Student: The target is mannose-6-phosphate isomerase from Candidatus Uhrbacteria: MNETTPINIRPWGRYDILETGVAHQVKRITVEPHYRLSLQFHHFRVEHWIVVSGQGLMTLVDQEFQINPGSYVCVPVETLHRVECISDEPLVFIEVWTGSLLNENDIVRVQDDYARVASSSSCSHESY

The starting design is an 83-residue minibinder: SEEEEAARILEEIIAVISHFGKLIAERLKQNDLESAERRIRILIRYLRFRAKRAKSPKTRKLAEKEVKLWEKLLEEVIERRKQ

Backbone model:
């Protein structure tokens, strides 16, 4: 049983909302070593990533490439993407959302390492 | 195991086809041919990537078959846009 786990804790790590504006949102994403986010896309938002620490393996449609501190990635609308932390320290990146409709529920998880456990519906479709 | 990984990749391919196929069908029904074309191209790129990296013959054959099917649809959409 998960005690009082905050809503922003996930099996792969956590996210923290840093700022919310009219047409943007800023988050810090922390992916624990050797975990990965779901393969996903979004209908209404563009995501801009700047890696702060750690190393990741980015999948962006038909490309796989390593990202390191200082790396920039742009994820356009409706674009398949996933990142895996491949370092022994957490992968941390700042994620900026831009778009006309910025909703946590704007996520389509195509493949998810964690939802197939069938243990809890609280690993919801909202974000990450 | 390699067999479990191959199964996960196959599931991923099927899920990608399903989600993008639905999106493409919706854009075609709306006669949004430009958006449909862009989404078909993304799906083809993904499927070619999986075909080249497939370790399982089943996965490779599925991806290759799907590329051909979506390429035919792409050609039709491109031709419709010229009219």

How does it sit on the target?

Tutor: The structures and binding effects here are all computed, not measured, and may be mistaken. On binder helix 1, Ala15, Val16, His19 and Phe20 cover a hydrophobic patch around target Phe41, Leu80 and Val110, while binder Glu12 pairs with target Arg82. Helix 2 runs past target Val61, Asp62 and Glu64. Both helices reach Glu78, in a target loop.

Student: Call the best design so far the parent sequence. Binder Phe20 rests against target Phe41 and Leu80. Does Phe20→Glu make the binder stick better?

Tutor: No, predicted binding stays roughly where it was. Glutamate only grazes those residues, and binder Arg39 trades its salt bridge with target Glu78 for a hydrogen bond to that residue's backbone. The phenyl ring seems dispensable.

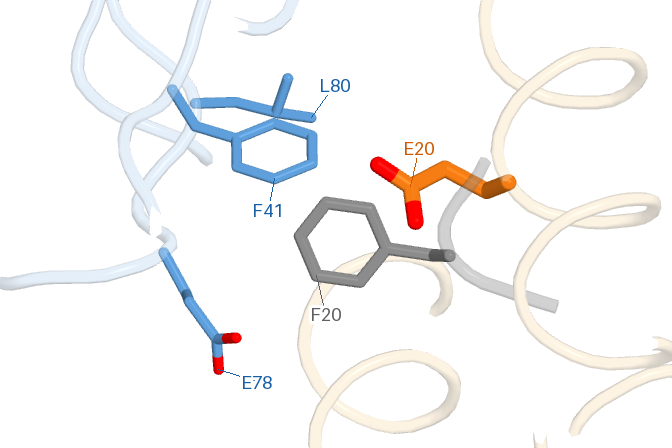
Phe20→Glu, with the old side chain gray, the new one orange, and target Phe41, Glu78 and Leu80 blue. Throughout, dashed lines are the polar contacts of just the one model drawn; the discussion ignores those that don't recur across predictions.

Student: On helix 2, Arg53 forms a salt bridge with target Glu64. Is the effect of Arg53→Lys on affinity positive, negative, or null?

Tutor: Essentially null, as modelled. Lysine keeps the charge but hardly reaches Glu64, suggesting that a close pairing here adds little.

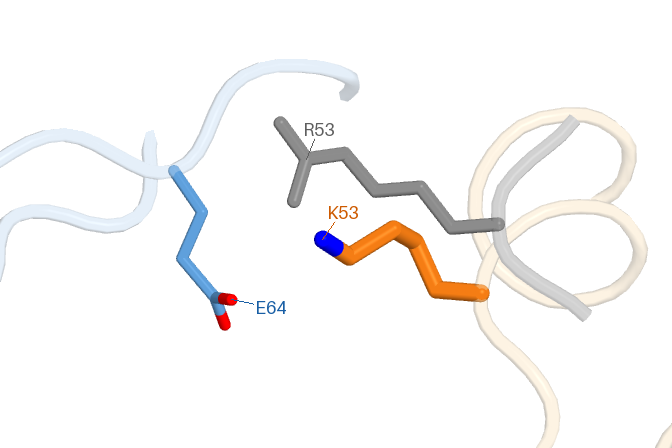
Arg53→Lys beside target Glu64.

Student: Phe49, also on helix 2, lies against target Asp62 and Glu64. Were the binder to carry Phe49→Arg, how would it fare?

Tutor: Likely far worse than the parent sequence. No reliable bound arrangement emerges, so contacts cannot explain the loss. Evidently acidic neighbours are no guarantee that a positive charge will fit.

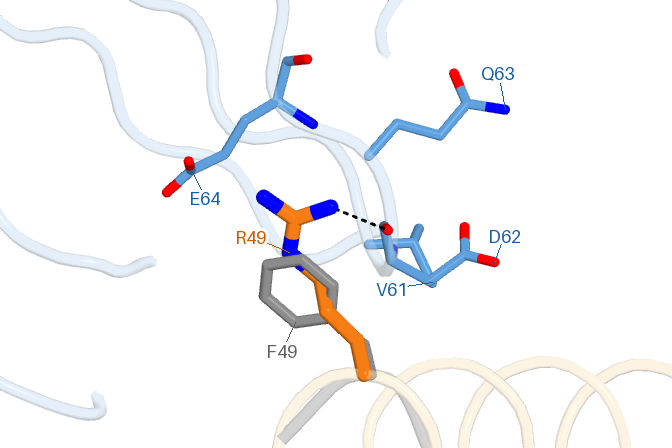
Phe49→Arg with target Val61, Asp62, Gln63 and Glu64.

Student: Leu23 on helix 1 leans on target Glu78. Is Leu23→Lys a gain-of-affinity substitution?

Tutor: No, it reduces predicted affinity. Lysine finds no lasting partner, and a new salt bridge between binder Arg50 and target Glu64 does not compensate. Losing the leucine's packing is the probable cost.

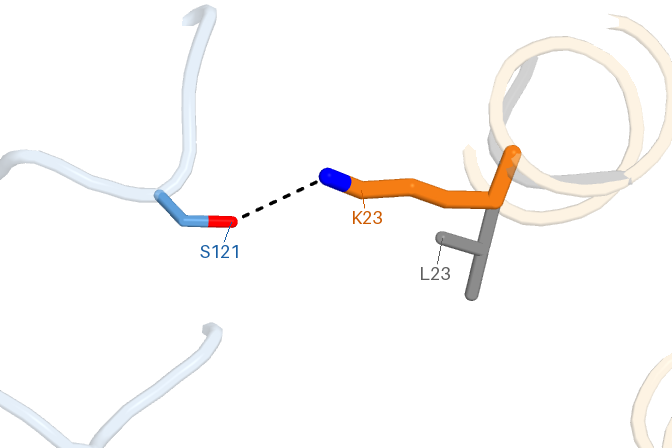
Leu23→Lys near target Ser121, with the old binder superimposed on the new pose.

Student: Arg39 on helix 2 lies along target Glu78 and pairs with its charge. Could Arg39→Lys cost the binder some grip?

Tutor: No, the modelled grip stays about as before. Lysine keeps the salt bridge without the packing, so the charge may suffice. Meanwhile binder Leu23 meets target His43, and binder His19 leaves target Val108.

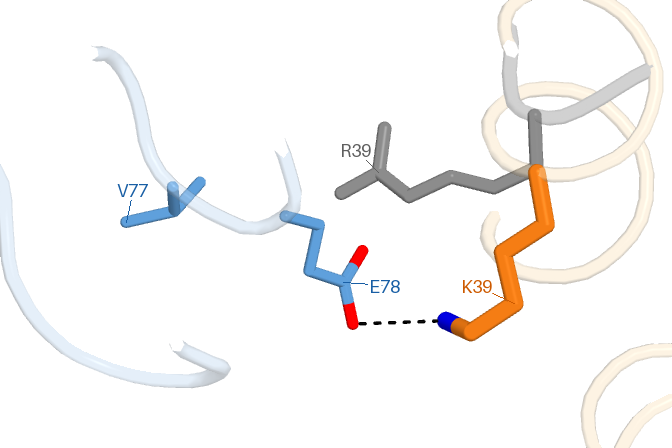
Arg39→Lys with target Val77 and Glu78.

Student: Ala15 on helix 1 touches target Val110. Does Ala15→Asn help the binder stick?

Tutor: Yes, it improves predicted binding and enters the parent sequence. Asparagine still touches Val110 and adds hydrogen bonds to that residue's backbone and to target Gln111. Its amide probably satisfies polar groups on this strand that a methyl group cannot.

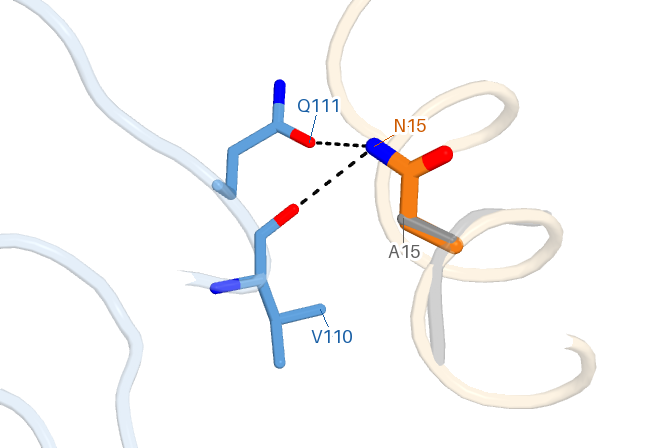
Ala15→Asn with target Val110 and Gln111.

Student: Back to binder Phe20, against target Phe41 and Leu80. How would Phe20→Leu fare?

Tutor: Likely on par with the parent sequence, which keeps phenylalanine. Leucine holds on to Phe41 but not Leu80, again suggesting that packing from this position contributes little.

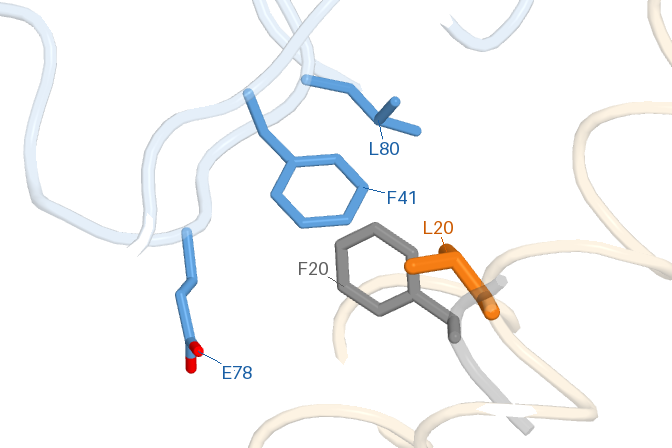
Phe20→Leu among target Phe41, Glu78 and Leu80.

Student: Arg27 on helix 1 makes a salt bridge to target Glu78. Does Arg27→Tyr gain affinity?

Tutor: Yes, computed affinity improves, and Tyr27 is carried forward. Tyrosine both hydrogen-bonds to Glu78 and lies against it. With binder Arg39 already supplying a countercharge, a ring with a hydroxyl may be worth more than another arginine.

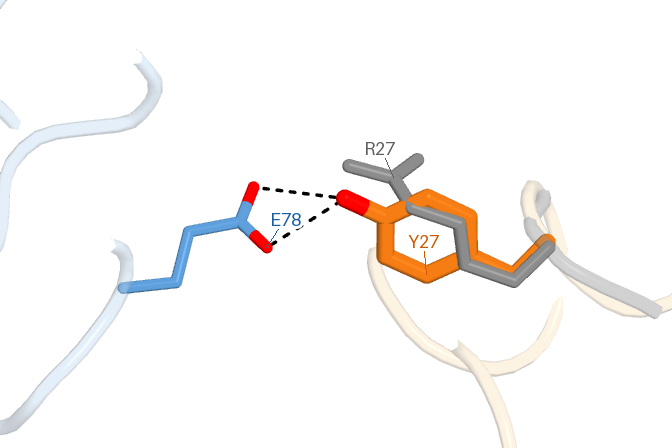
Arg27→Tyr beside target Glu78.

Student: Binder Phe49 covers target Asp62 and Glu64. Could Phe49→Met loosen the grip?

Tutor: No, the predicted grip is much the same, and the parent sequence stands. Methionine retains the Asp62 contact, so a bulky nonpolar side chain may be enough. Binder Leu23 gains target Phe41 and His43, while binder Glu12 loses its salt bridge to target Arg82 and binder Asn15 its hydrogen bond to target Gln111.

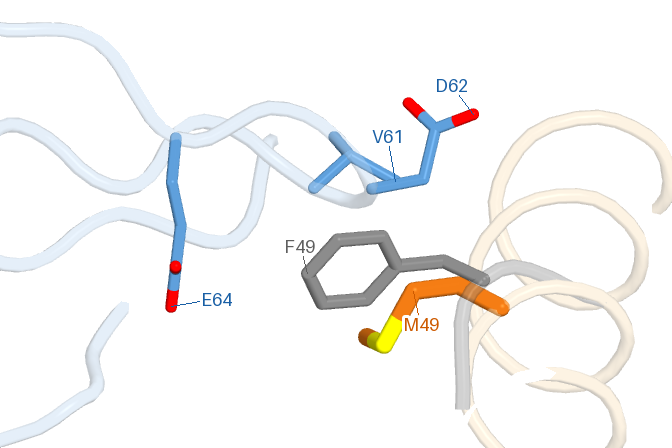
Phe49→Met with target Val61, Asp62 and Glu64.

Student: Phe49→Met/Thr59→Ile/Leu69→Lys repeats that substitution and alters two helix 3 residues that make no stable target contact. Is the effect positive, negative, or null?

Tutor: About null in the prediction, so none is kept. Met49 again touches target Asp62, and the helix 3 positions stay out of the interface, which probably explains their tolerance. Binder Asn15 loses its bond to target Gln111, and binder His19 slips off target Val110.

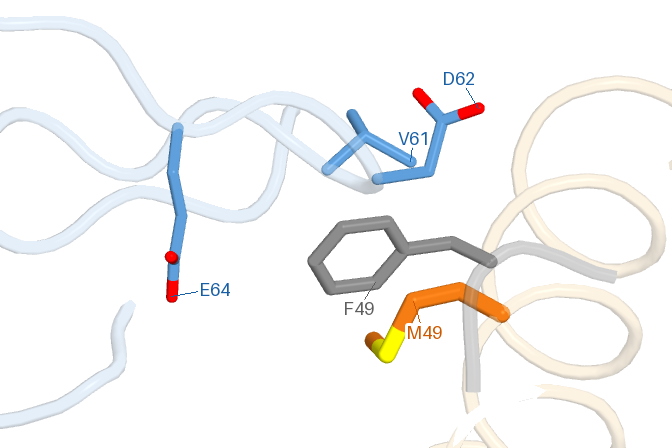
Phe49→Met in the combined trial, with target Val61, Asp62 and Glu64.

Student: Binder Arg8, on helix 1, now pairs with target Asp113 and sits near the like-charged target Arg36. On helix 2, Arg45 touches target Val61 and pairs with Asp62, while Arg53 pairs with target Glu64. How would Arg8→Ile/Arg45→Gln/Arg53→Pro fare?

Tutor: Likely worse than the parent sequence. Ile8 only brushes target Gln111, Gln45 rests on Asp62 without a charge pair, and Pro53 has no stable contact. Lost salt bridges or a proline-distorted helix could be responsible, but this trial cannot separate them.

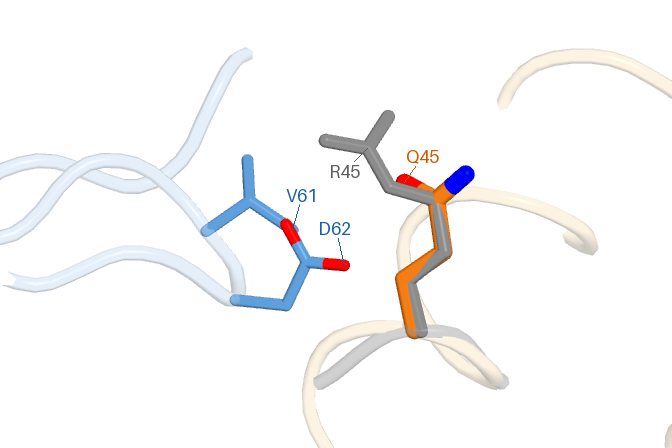
Arg45→Gln with target Val61 and Asp62.

Student: Take binder Arg45 alone, with its hold on target Val61 and Asp62. Is Arg45→Glu a gain-of-affinity substitution?

Tutor: No, predicted affinity falls sharply, and the binder has no dependable placement. A reasonable inference is that glutamate turns attraction to Asp62 into repulsion.

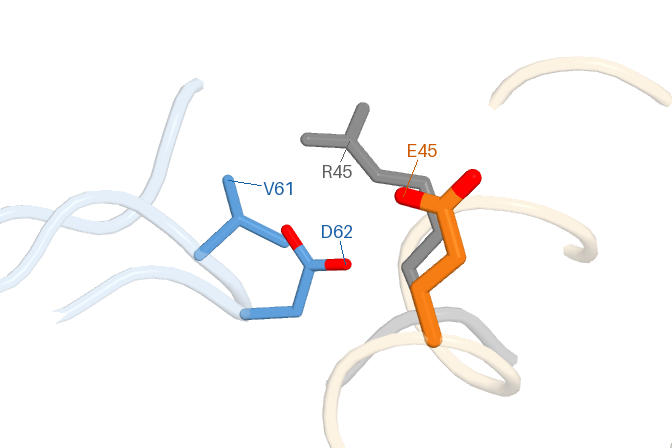
Arg45→Glu with target Val61 and Asp62.

Student: On helix 1, Ile9 has no regular target contact, and Asn15 bonds to target Val110 and Gln111. Binder Phe49 still covers target Asp62 and Glu64. Could Ile9→Val/Asn15→Ala/Phe49→Arg cost some grip?

Tutor: Yes, the modelled grip loosens greatly, leaving no trustworthy structure to inspect. That fits undoing the helpful asparagine and repeating the damaging arginine, though each substitution's share is unknown.

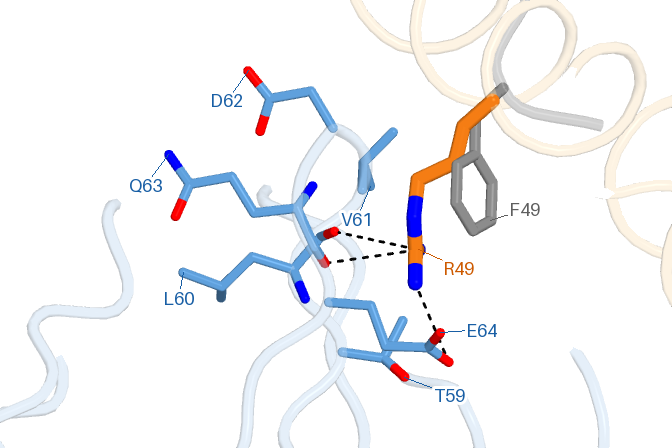
Phe49→Arg in the combined trial, with target residues Thr59 through Glu64.

Student: On helix 1, Glu11 grazes target Gln111, while Glu12 lies against target Leu39 and Gln111 and pairs with Arg82. Binder Arg39 pairs with target Glu78. Does Glu11→Leu/Glu12→Gln/Arg39→His improve binding?

Tutor: No, it makes predicted binding far worse. Leu11 has no lasting contact, Gln12 keeps its packing and hydrogen-bonds to Gln111, and His39 touches and hydrogen-bonds to Glu78. Binder Asn15 and Tyr27 lose some contact, though Leu23 gains target Phe41. Hydrogen bonds may be poor replacements for these salt bridges, but no substitution can be singled out.

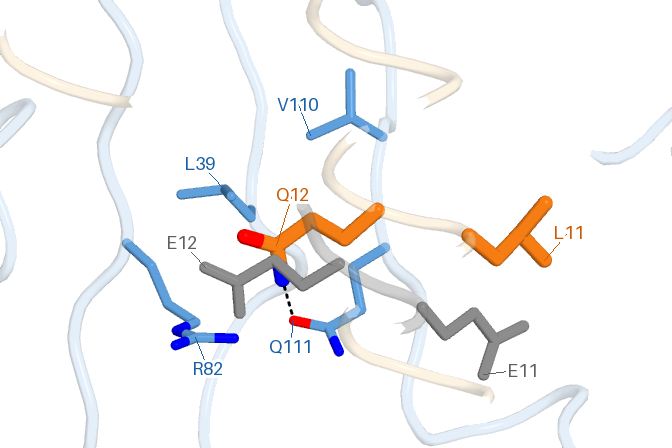
Glu12→Gln and Glu11→Leu with target Leu39, Arg82, Val110 and Gln111.

Student: Consider only binder Glu12, the partner of target Arg82. Is the effect of Glu12→Arg positive, negative, or null?

Tutor: Strongly negative, as computed. No convincing complex forms in the prediction, plausibly because a bulky positive side chain now faces the positive Arg82.

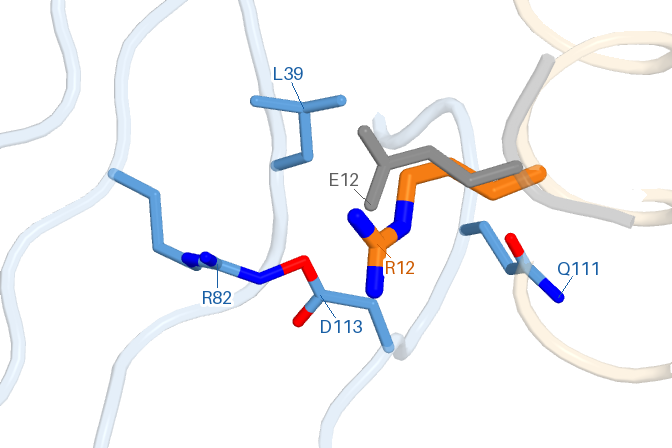
Glu12→Arg with target Leu39, Arg82, Gln111 and Asp113.

Student: Binder His19 touches target Phe41, Val108 and Val110, and binder Phe20 touches target Phe41 and Leu80. Ile44 on helix 2 has no stable target contact. How would His19→Ala/Phe20→Tyr/Ile44→Val fare?

Tutor: Likely better than the parent sequence, and all three are carried forward. Tyr20 keeps the ring's packing and adds hydrogen bonds to the backbone of target Glu78 and Leu80. Ala19 retains only Phe41, which binder Leu23 now also reaches, and Val44 stays off the interface. The tyrosine hydroxyl is an appealing explanation, but it is not tested alone.

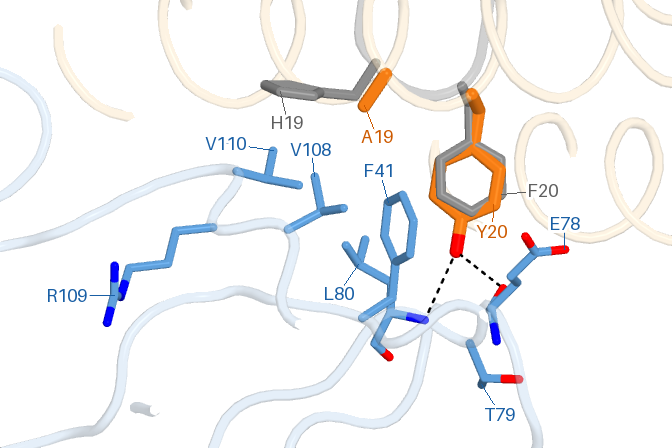
Phe20→Tyr and His19→Ala with target residues including Phe41, Glu78, Leu80, Val108 and Val110.

Student: Binder Glu11 still brushes target Gln111, binder Glu12 engages target Leu39, Arg82 and Gln111, and Ile42 on helix 2 touches target Val61. Does Glu11→Phe/Glu12→Pro/Ile42→Met gain affinity?

Tutor: No, expected affinity drops steeply. Phe11 finds no steady partner, Pro12 keeps only Gln111, and binder Asn15 and Leu23 lose some contact. Met42 adds target Thr79 and binder Tyr46 packs more widely, without rescuing the design. Proline is the natural suspect, since it removes the charge and can disrupt helix 1, but the other substitutions may contribute.

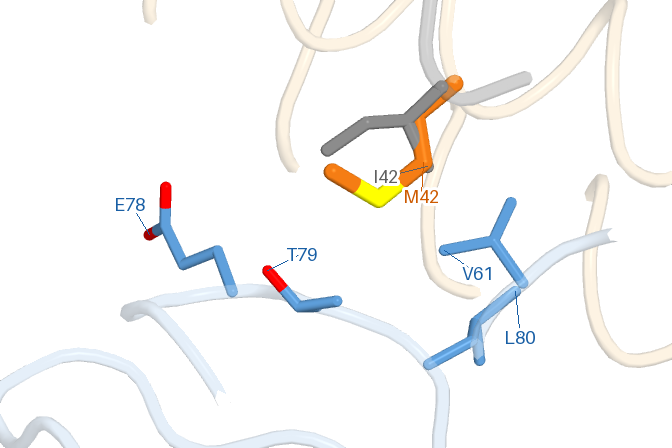
Ile42→Met with target Val61, Glu78, Thr79 and Leu80.

Student: On helix 1, Ala7 has no consistent contact, and Arg8 now makes a backbone hydrogen bond with target Gln111. On helix 2, Arg50 sits near the like-charged target Arg82. Could Ala7→Arg/Arg8→Ala/Arg50→Glu weaken the grip?

Tutor: No, the predicted grip stays about the same, as does the choice of parent sequence. None of the new residues holds the target steadily, and binder Phe49 leaves target Glu64. Relieved repulsion might offset the lost contacts, or these positions may simply matter little.

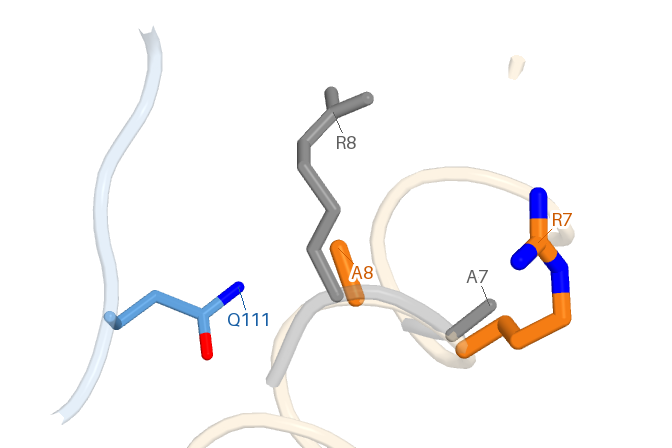
Arg8→Ala and Ala7→Arg near target Gln111.

Student: Which design comes out best overall?

Tutor: The one carrying Ala15→Asn/His19→Ala/Phe20→Tyr/Arg27→Tyr/Ile44→Val. It is predicted to bind far better than the start, with a confidently modelled interface. Its sequence is: SEEEEAARILEEIINVISAYGKLIAEYLKQNDLESAERRIRILVRYLRFRAKRAKSPKTRKLAEKEVKLWEKLLEEVIERRKQ

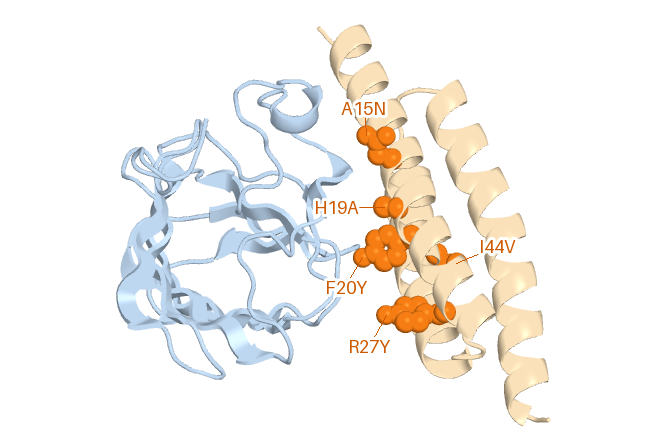
The final complex, with the target pale blue, the binder pale orange, and side chains that differ from the start as orange spheres.

Student: What does this target want from a binder?

Tutor: The predictions favor helix 1 side chains that both pack and hydrogen-bond: Asn15 against target Val110 and Gln111, Tyr27 against target Glu78, and probably Tyr20 against the target backbone at Glu78 and Leu80, although its gain comes together with Ala19 and Val44.

They also favor complementary charges at particular places: binder Glu12 facing target Arg82, binder Arg45 facing target Asp62, and arginine or lysine at binder position 39 facing target Glu78. At position 12, the negative charge may matter more than the exact salt bridge, which disappears without penalty under Phe49→Met.

For nonpolar packing, they favor leucine at binder position 23 and phenylalanine or methionine at 49. Binder Val16 and Tyr46 cover target Leu80, and binder Ile42 covers target Val61, though their individual importance is untested.

The predictions argue against reversing the charge at binder position 12 or 45 and, less directly, against proline in the contacting helices. They also discourage lysine at 23 and arginine at 49, where nonpolar side chains fare better despite the acidic target residues next to them.